# Questions put to a nanobody against a Nocardiopsis DUF3168 protein

What stands out on this target surface? A tryptophan on a strand, in a patch that also offers acidic, histidine and arginine side chains. The target is a DUF3168 domain-containing protein from Nocardiopsis; the binder is a nanobody. All structures and binding outcomes here are computed, and none has been measured.

Target sequence: MASAAWPLQQAIYQRLAGDTELTAITGVHDEVPEAATYPHVLIGEVVEEPDDSHDNQGLTVAFVLHIWSKYRGYGEIGRILAHLDRLLDRRPLTVDGFELVAIFREHHRMLRDPDPTIRHCPVRYRVWLNKER

Starting nanobody: DVQLVESGGGVVQPGGSLRLSCVASGYSISNFDMGWYRQAPGKEREKVAHIYSSGGAIYADSAKGRFTISRDESKNTVYLQMNSLRPEDTAAYYCRALDVWTFEEYWGQGTLVTVSS

Structure prediction before any mutation:
Amino acid sequence: MASAAWPLQQAIYQRLAGDTELTAITGVHDEVPEAATYPHVLIGEVVEEPDDSHDNQGLTVAFVLHIWSKYRGYGEIGRILAHLDRLLDRRPLTVDGFELVAIFREHHRMLRDPDPTIRHCPVRYRVWLNKER
Amino acid sequence: DVQLVESGGGVVQPGGSLRLSCVASGYSISNFDMGWYRQAPGKEREKVAHIYSSGGAIYADSAKGRFTISRDESKNTVYLQMNSLRPEDTAAYYCRALDVWTFEEYWGQGTLVTVSS
């Protein structure tokens, strides 16, 4: 059974890491680095579910991007989130072996990390894919 | 309902080791990022380590090279192996779970670690 998780993760990483505006203000990782610098965006968890409709063999996929920042307040996270949306929200994306139906930001939280020097914002995107014929 | 119970704290001499455990119940830890935080008397709570549901981990500078966070999903448990302990590691250590989809947080009650001669 072909999974979309890997080709989707690759597409997301290439989109984000290839953008000069985003990478000028934050690191971008698709694996947890041994030594992380701040700020950074980490491509995190991916979950796939079937989402069949009529004549389509579809998938719904959610993935989480983690924004980590040591800037006091949420200004830095807000700027990074705006770039993530510019690059991903409702934008075309090539995912090997799949037809993209839609991608959008579904949910996020500006978390108060109990360590007061850290700000954390997990962001969930939703993707609808159809298997290529 | 998620519940986290820490154990493994105690008194140890400088240079010693301890292994903290955090057993989760109510839900599988496969759905959580897990972490360890600590708070010394009179200080702010600080992050020690964070392990993603995928298994990758990041550490505070004060813990790097000495502490290792790990997860064992078969026992629904996350661990903190603390080596080369120093007096400044003395603190209450807390386990934290962050649901990877709802982003809700859960905390344990803490376990006390004392490093003294």

How does the starting design meet that tryptophan, Trp68? Numbering runs sequentially along each chain, not by an antibody scheme. The binder's Lys47 and His50 pack against Trp68, and its Tyr52 hydrogen-bonds to it. Around this center, binder Trp101 and Phe103 cover strand residues, while framework residues Tyr37, Arg45 and Trp107 meet the target loop around Pro114. Each variant below is compared with the incumbent, the best design so far.

## L98V

What if Leu98, in CDR3, becomes the slightly smaller valine?

Result: computed binding goes down, and the incumbent stays. Leu98 packs against the target's Leu111. The model gives no reliable placement for Val98, so its contacts cannot be read. Valine's smaller side chain may simply cover Leu111 less well.

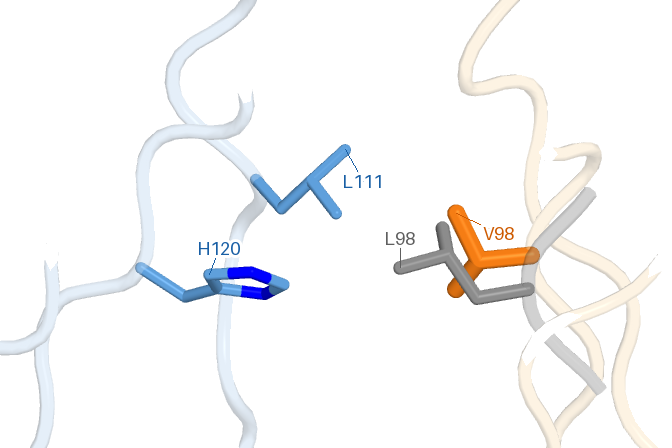
Close-up of L98V, with the old side chain gray, the new one orange and target residues Leu111 and His120 blue. Each close-up shows one of several predicted models, with close polar atoms joined by dashes; the discussion ignores those that don't recur across predictions.

## G56F

What if Gly56, in CDR2, gains a large aromatic side chain?

Result: the Phe56 variant comes out behind in the prediction, so Gly56 is kept. Glycine has only a marginal contact with the target's Val32, and the modelled position of the phenylalanine is too uncertain to interpret. Its bulk may be hard to accommodate here.

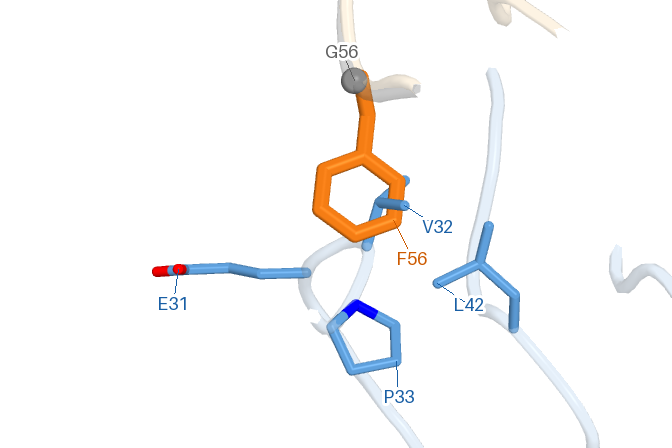
Close-up of G56F, laid onto the earlier design's pose, with target residues Glu31, Val32, Pro33 and Leu42.

## A57G

What if the neighboring CDR2 residue, Ala57, is trimmed to glycine?

Result: computed binding holds level, and the incumbent is unchanged. Ala57 lightly touches the target's Val32 and Pro33; Gly57 keeps only the light touch on Val32. Elsewhere, binder Glu104 loses its salt bridge with target Arg109. Alanine probably has little to lose, because its side chain is small and hardly engaged.

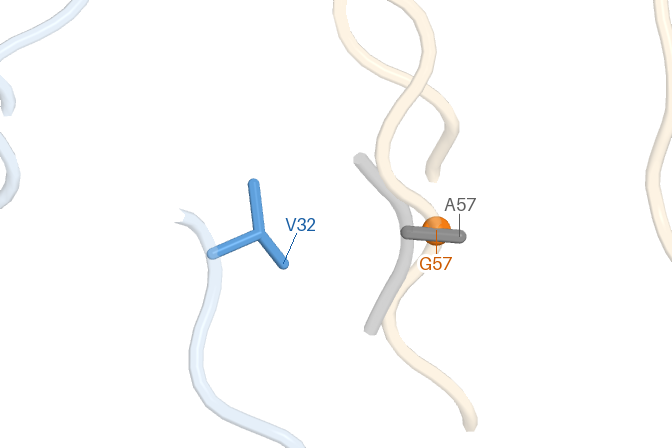
Close-up of A57G, with target residue Val32.

## I58Y

What if Ile58, at the end of CDR2, becomes tyrosine?

Result: computed binding goes up, and I58Y joins the incumbent. Ile58 packs against the target's Val32. Tyr58 instead packs against Ala36 and hydrogen-bonds to Tyr38, while binder Arg96 gains packing on Pro114. A likely reason is that tyrosine combines an aromatic surface with a polar group, which isoleucine lacks.

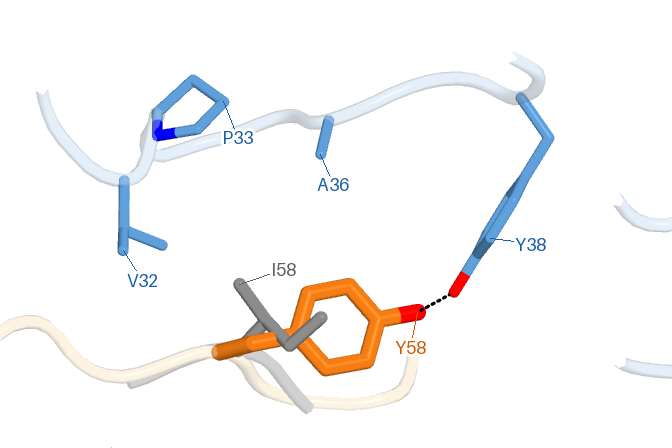
Close-up of I58Y, with target residues Val32, Pro33, Ala36 and Tyr38.

## F103M

What if Phe103, in CDR3, becomes the flexible, nonaromatic methionine?

Result: the replacement is computed to be strongly unfavorable, and Phe103 remains. Phe103 packs on the target's Val64, His107, His108, Arg109, Pro122 and Arg124, and its backbone hydrogen-bonds to Arg109. Met103 has no dependable modelled placement, so the contacts do not show which loss matters.

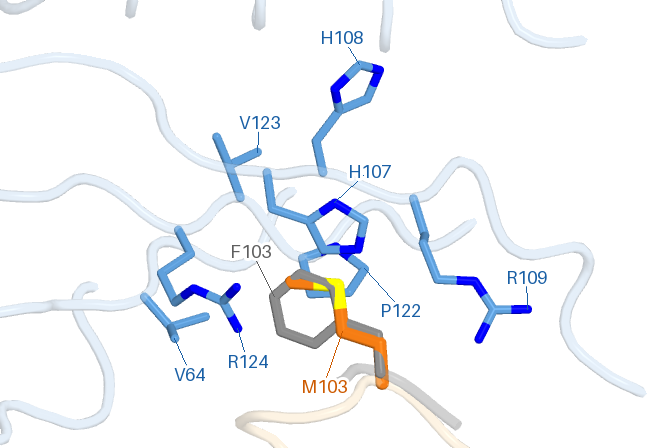
Close-up of F103M, with target residues including Val64, His107, His108, Arg109 and Pro122.

## F103I

Would isoleucine, nonpolar but branched, serve at Phe103's position?

Result: Ile103 falls far behind in the prediction, leaving the incumbent in place. The phenylalanine it replaces has the same broad contacts with the two histidines, Arg109 and their neighbors. Again the variant's pose is too uncertain to trace the cause.

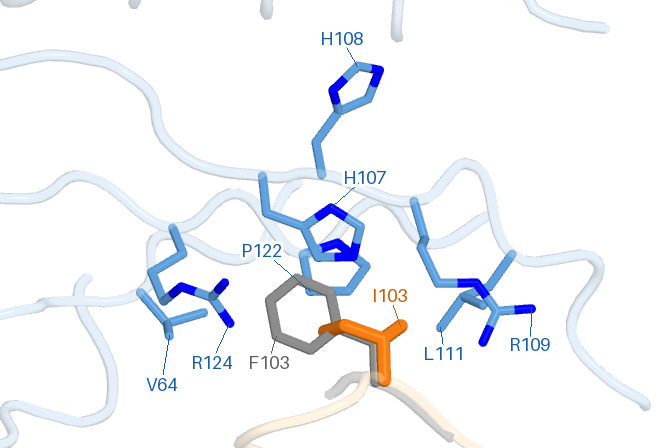
Close-up of F103I, laid onto the earlier design's pose, with target residues including Val64, His107, His108, Arg109 and Leu111.

## F103S

And what if Phe103 becomes serine, small and polar?

Result: computed binding goes down by a large margin, and Phe103 is retained. Serine cannot offer the packing surface of phenylalanine, but without a trustworthy pose it is unclear whether that alone explains the drop.

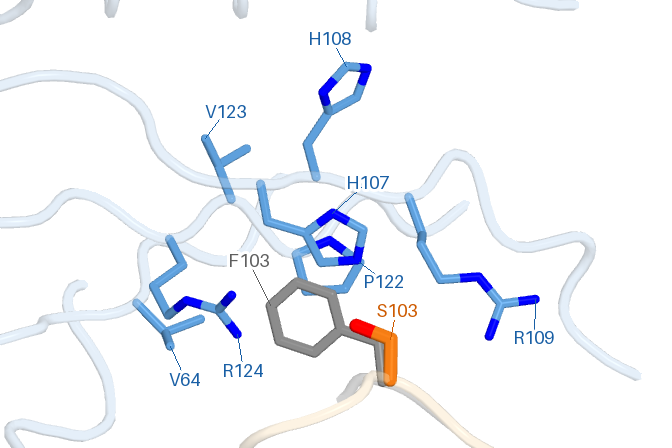
Close-up of F103S, laid onto the earlier design's pose, with target residues including His107, His108, Arg109, Pro122 and Val123.

## G55R and D99N

What if two changes arrive together: Gly55 in CDR2 becomes arginine, and Asp99 in CDR3 becomes asparagine?

Result: the pair comes out ahead in the prediction, and both replacements are carried forward. Gly55 has no steady target contact. Arg55 hydrogen-bonds to the target's Gln9 and, through its side chain, to the backbone of Ile43 and Gly44. It also packs on Leu42 and Gly44, and its backbone pairs with that of Val32. Position 99 has no steady contact before or after. Binder Ser54 gains a hydrogen bond to Glu45, and Trp101 gains packing on Glu45 and Val46. Arginine's long, polar side chain plausibly helps, but no variant separates the two edits, so the credit stays shared.

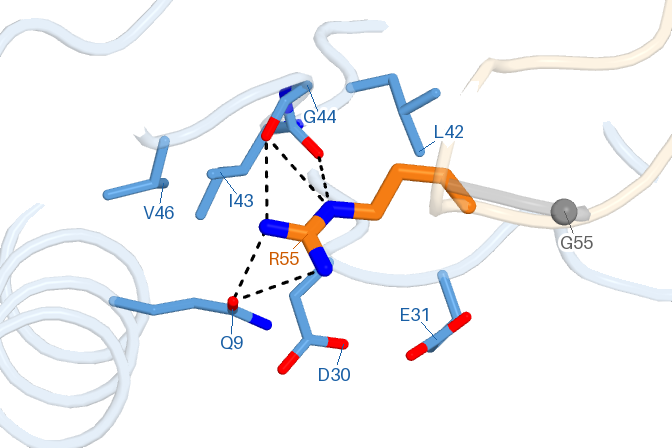
Close-up of G55R, with the old binder laid onto the new pose and target residues including Gln9, Leu42, Ile43 and Gly44.

## D33L

What if Asp33, in CDR1, exchanges its negative charge for leucine's nonpolar side chain?

Result: computed binding goes up by a large margin, and Leu33 enters the incumbent. Asp33 only grazes the target's His66, whereas Leu33 packs against Trp68. Binder Lys47 also gains a salt bridge with Asp113. There are losses too: Ser53 gives up its hydrogen bond to Glu45, and Phe103 its packing on Val64. A nonpolar side chain probably suits the tryptophan surface better than a charged one.

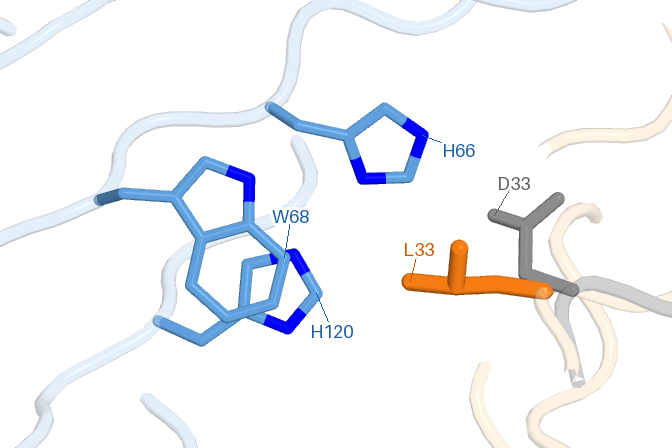
Close-up of D33L, with target residues His66, Trp68 and His120.

## Y52F

What if Tyr52, in CDR2, keeps its ring but loses its hydroxyl?

Result: Phe52 is computed to be unfavorable, so Tyr52 stays. Both side chains pack on the target's Val32, Leu42 and His66, and phenylalanine adds Glu45. What disappears is the hydrogen bond to Trp68, along with Arg55's packing on Leu42. The missing polar group is a reasonable explanation.

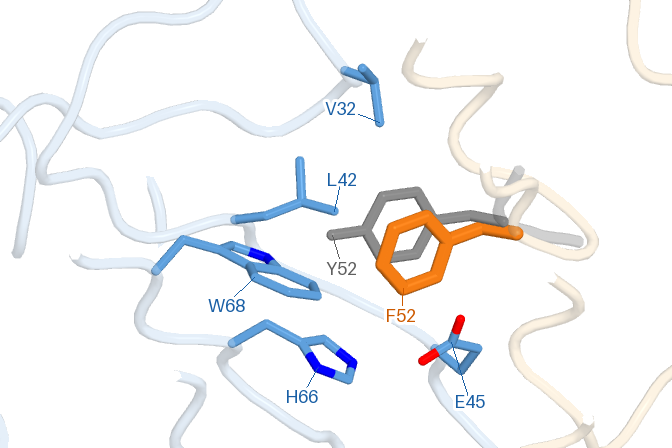
Close-up of Y52F, with target residues Val32, Leu42, Glu45, His66 and Trp68.

## V100Y

What if Val100, in CDR3, becomes the larger and partly polar tyrosine?

Result: the prediction shows no real difference, and Val100 remains. Valine packs on the target's Glu45; tyrosine packs there too, hydrogen-bonds to it and reaches His66. The contacts do not explain why these additions bring no computed gain.

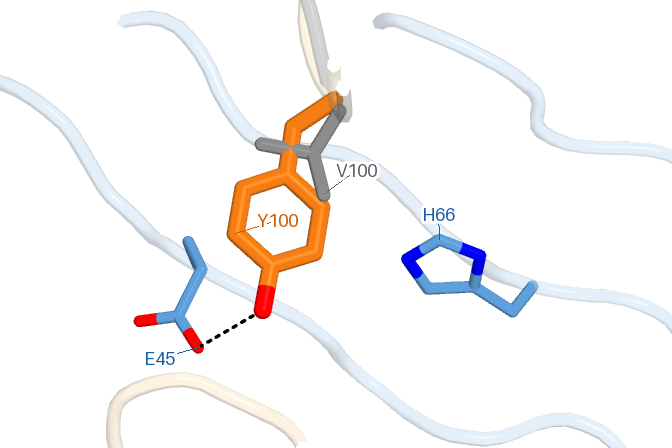
Close-up of V100Y, with target residues Glu45 and His66.

## Y52N

What if Tyr52 becomes asparagine, which is polar but has no ring?

Result: Asn52 comes out far behind in the prediction, and the incumbent keeps Tyr52. Tyrosine's packing on Val32, Leu42 and His66 accompanies its hydrogen bond to Trp68. No dependable pose shows what asparagine does instead, but its small, nonaromatic side chain probably cannot replace that packing.

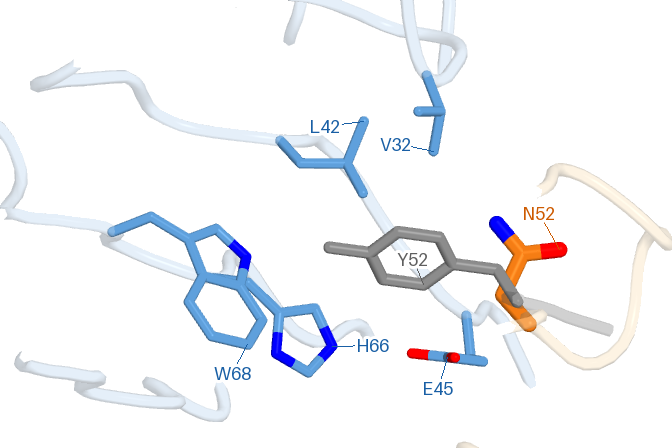
Close-up of Y52N, with target residues Val32, Leu42, Glu45, His66 and Trp68.

## Y58F

Does the tyrosine now at position 58 need its hydroxyl?

Result: computed binding is essentially unchanged with Phe58, and the incumbent retains Tyr58. Tyrosine packs on the target's Ala36 and Tyr38 and hydrogen-bonds to Tyr38. Phenylalanine gives up that bond but packs on Val32 and His40 as well. The added nonpolar contact may offset the lost polar one.

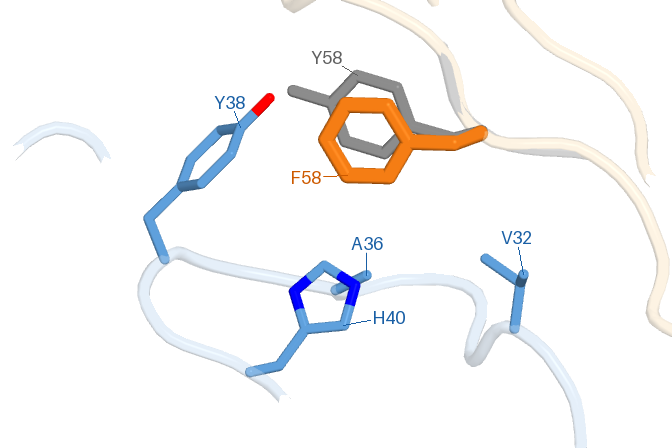
Close-up of Y58F, with target residues Val32, Ala36, Tyr38 and His40.

## F103G

What if Phe103, in the current incumbent, loses its side chain altogether?

Result: Gly103 comes out about level in the prediction, and Phe103 is kept. Phenylalanine's packing on His107, His108, Arg109 and Pro122 shrinks to light touches on Arg109 and Leu111. Nearby, binder Val100 gains His66, Trp101 gains Arg124, and Thr102's backbone hydrogen-bonds to Arg109. Trp101 loses its packing on Glu45 and its backbone bond to Arg124. These shifts may compensate, though why glycine fares so differently from the earlier replacements remains open; the surrounding design has also changed.

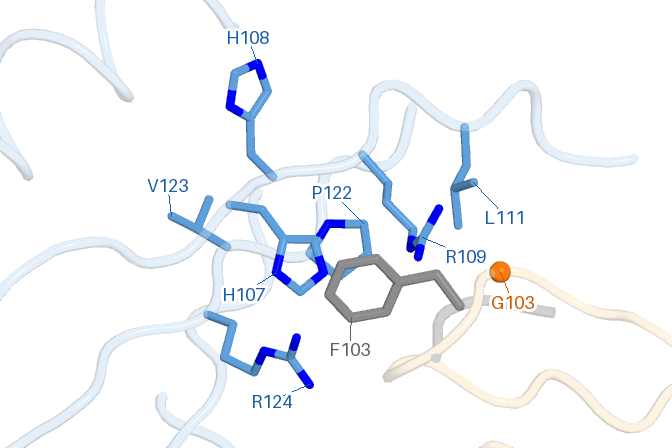
Close-up of F103G, with target residues including His107, His108, Arg109, Leu111 and Pro122.

## T102R

What if Thr102, in CDR3, becomes a long, positively charged arginine?

Result: no meaningful change is predicted, and Thr102 remains. Threonine lightly touches the target's Arg109 and Arg124; Arg102 makes no steady contact. Like charge may discourage it from settling near those arginines. Around it, Arg55 gains packing on Glu45, Val100 on His66 and Trp101 on Arg124, while Trp101 loses Glu45.

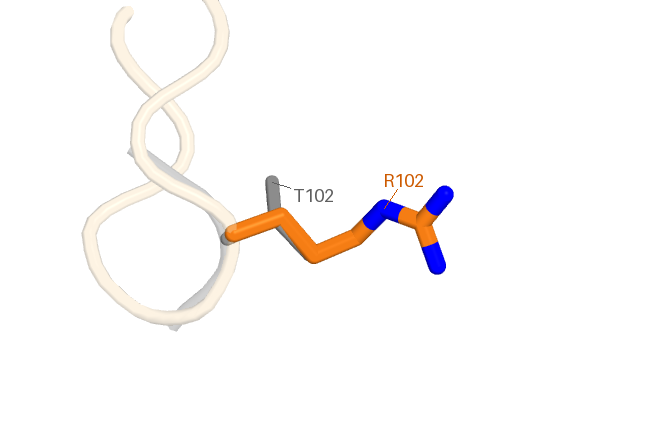
Close-up of T102R, where no target residue is close enough to be drawn.

## A57V and Y58K

What if Ala57 becomes valine while Tyr58 becomes lysine?

Result: the combination is computed to be highly unfavorable, and neither edit is adopted. Position 57 touches the target's Val32 only lightly in both designs. Lys58 hydrogen-bonds to the backbone of Ala36, but tyrosine's packing on Ala36 and Tyr38 is gone, as is its bond to Tyr38. Losing the aromatic ring may contribute, yet the pair does not reveal each edit's share.

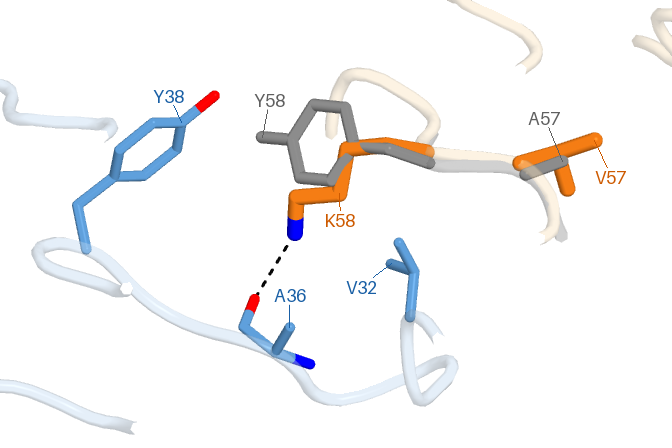
Close-up of Y58K and A57V, with target residues Val32, Ala36 and Tyr38.

## L33D and L98S

What if Leu33 returns to aspartate while Leu98 becomes serine?

Result: computed binding goes down sharply, and both leucines stay. Leu33 packs on the target's Trp68 and Leu98 on Leu111; the variant's pose is too uncertain to show what replaces them. The D33L comparison already links aspartate at 33 to a large predicted deficit. The share due to Ser98 is not isolated.

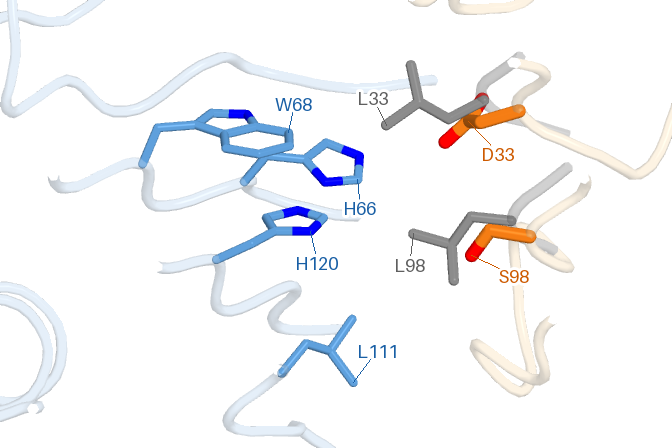
Close-up of L33D and L98S, with target residues His66, Trp68, Leu111 and His120.

## The design that remains

Which design leads overall? The incumbent carrying D33L, G55R, I58Y and D99N, predicted to bind far better than the start.

Final nanobody: DVQLVESGGGVVQPGGSLRLSCVASGYSISNFLMGWYRQAPGKEREKVAHIYSSRGAYYADSAKGRFTISRDESKNTVYLQMNSLRPEDTAAYYCRALNVWTFEEYWGQGTLVTVSS

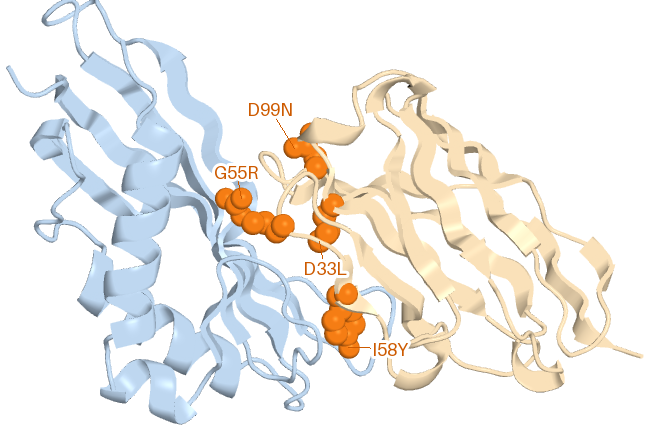
The whole final complex, with the target pale blue, the binder pale orange and the side chains that differ from the start shown as orange spheres.

## What does this target want from a binder?

The predictions favor a nonpolar side chain at position 33, against Trp68, and disfavor aspartate there. At 52 they favor tyrosine: its ring covers Val32, Leu42 and His66, and its polar group reaches Trp68. Removing the hydroxyl costs something; asparagine costs much more.

At 58, an aromatic side chain suits Ala36 and Tyr38, with or without the hydroxyl. Lysine is a doubtful choice, though it was tried only alongside A57V. Arginine at 55 makes many polar contacts, but its gain is shared with D99N.

Leucine is the safest choice at 98, against Leu111; valine does worse, and serine was tested only with L33D. Phenylalanine is the cautious choice at 103: methionine, isoleucine and serine fare badly, but glycine's level result in a later design argues against a strict need for an aromatic ring.

Bulk at 56 is best avoided. Larger side chains at 100 and 102 bring no predicted benefit. The framework contacts with Asp113, Pro114 and Pro116 persist in the final model, but were never tested by replacement, so their importance remains an inference.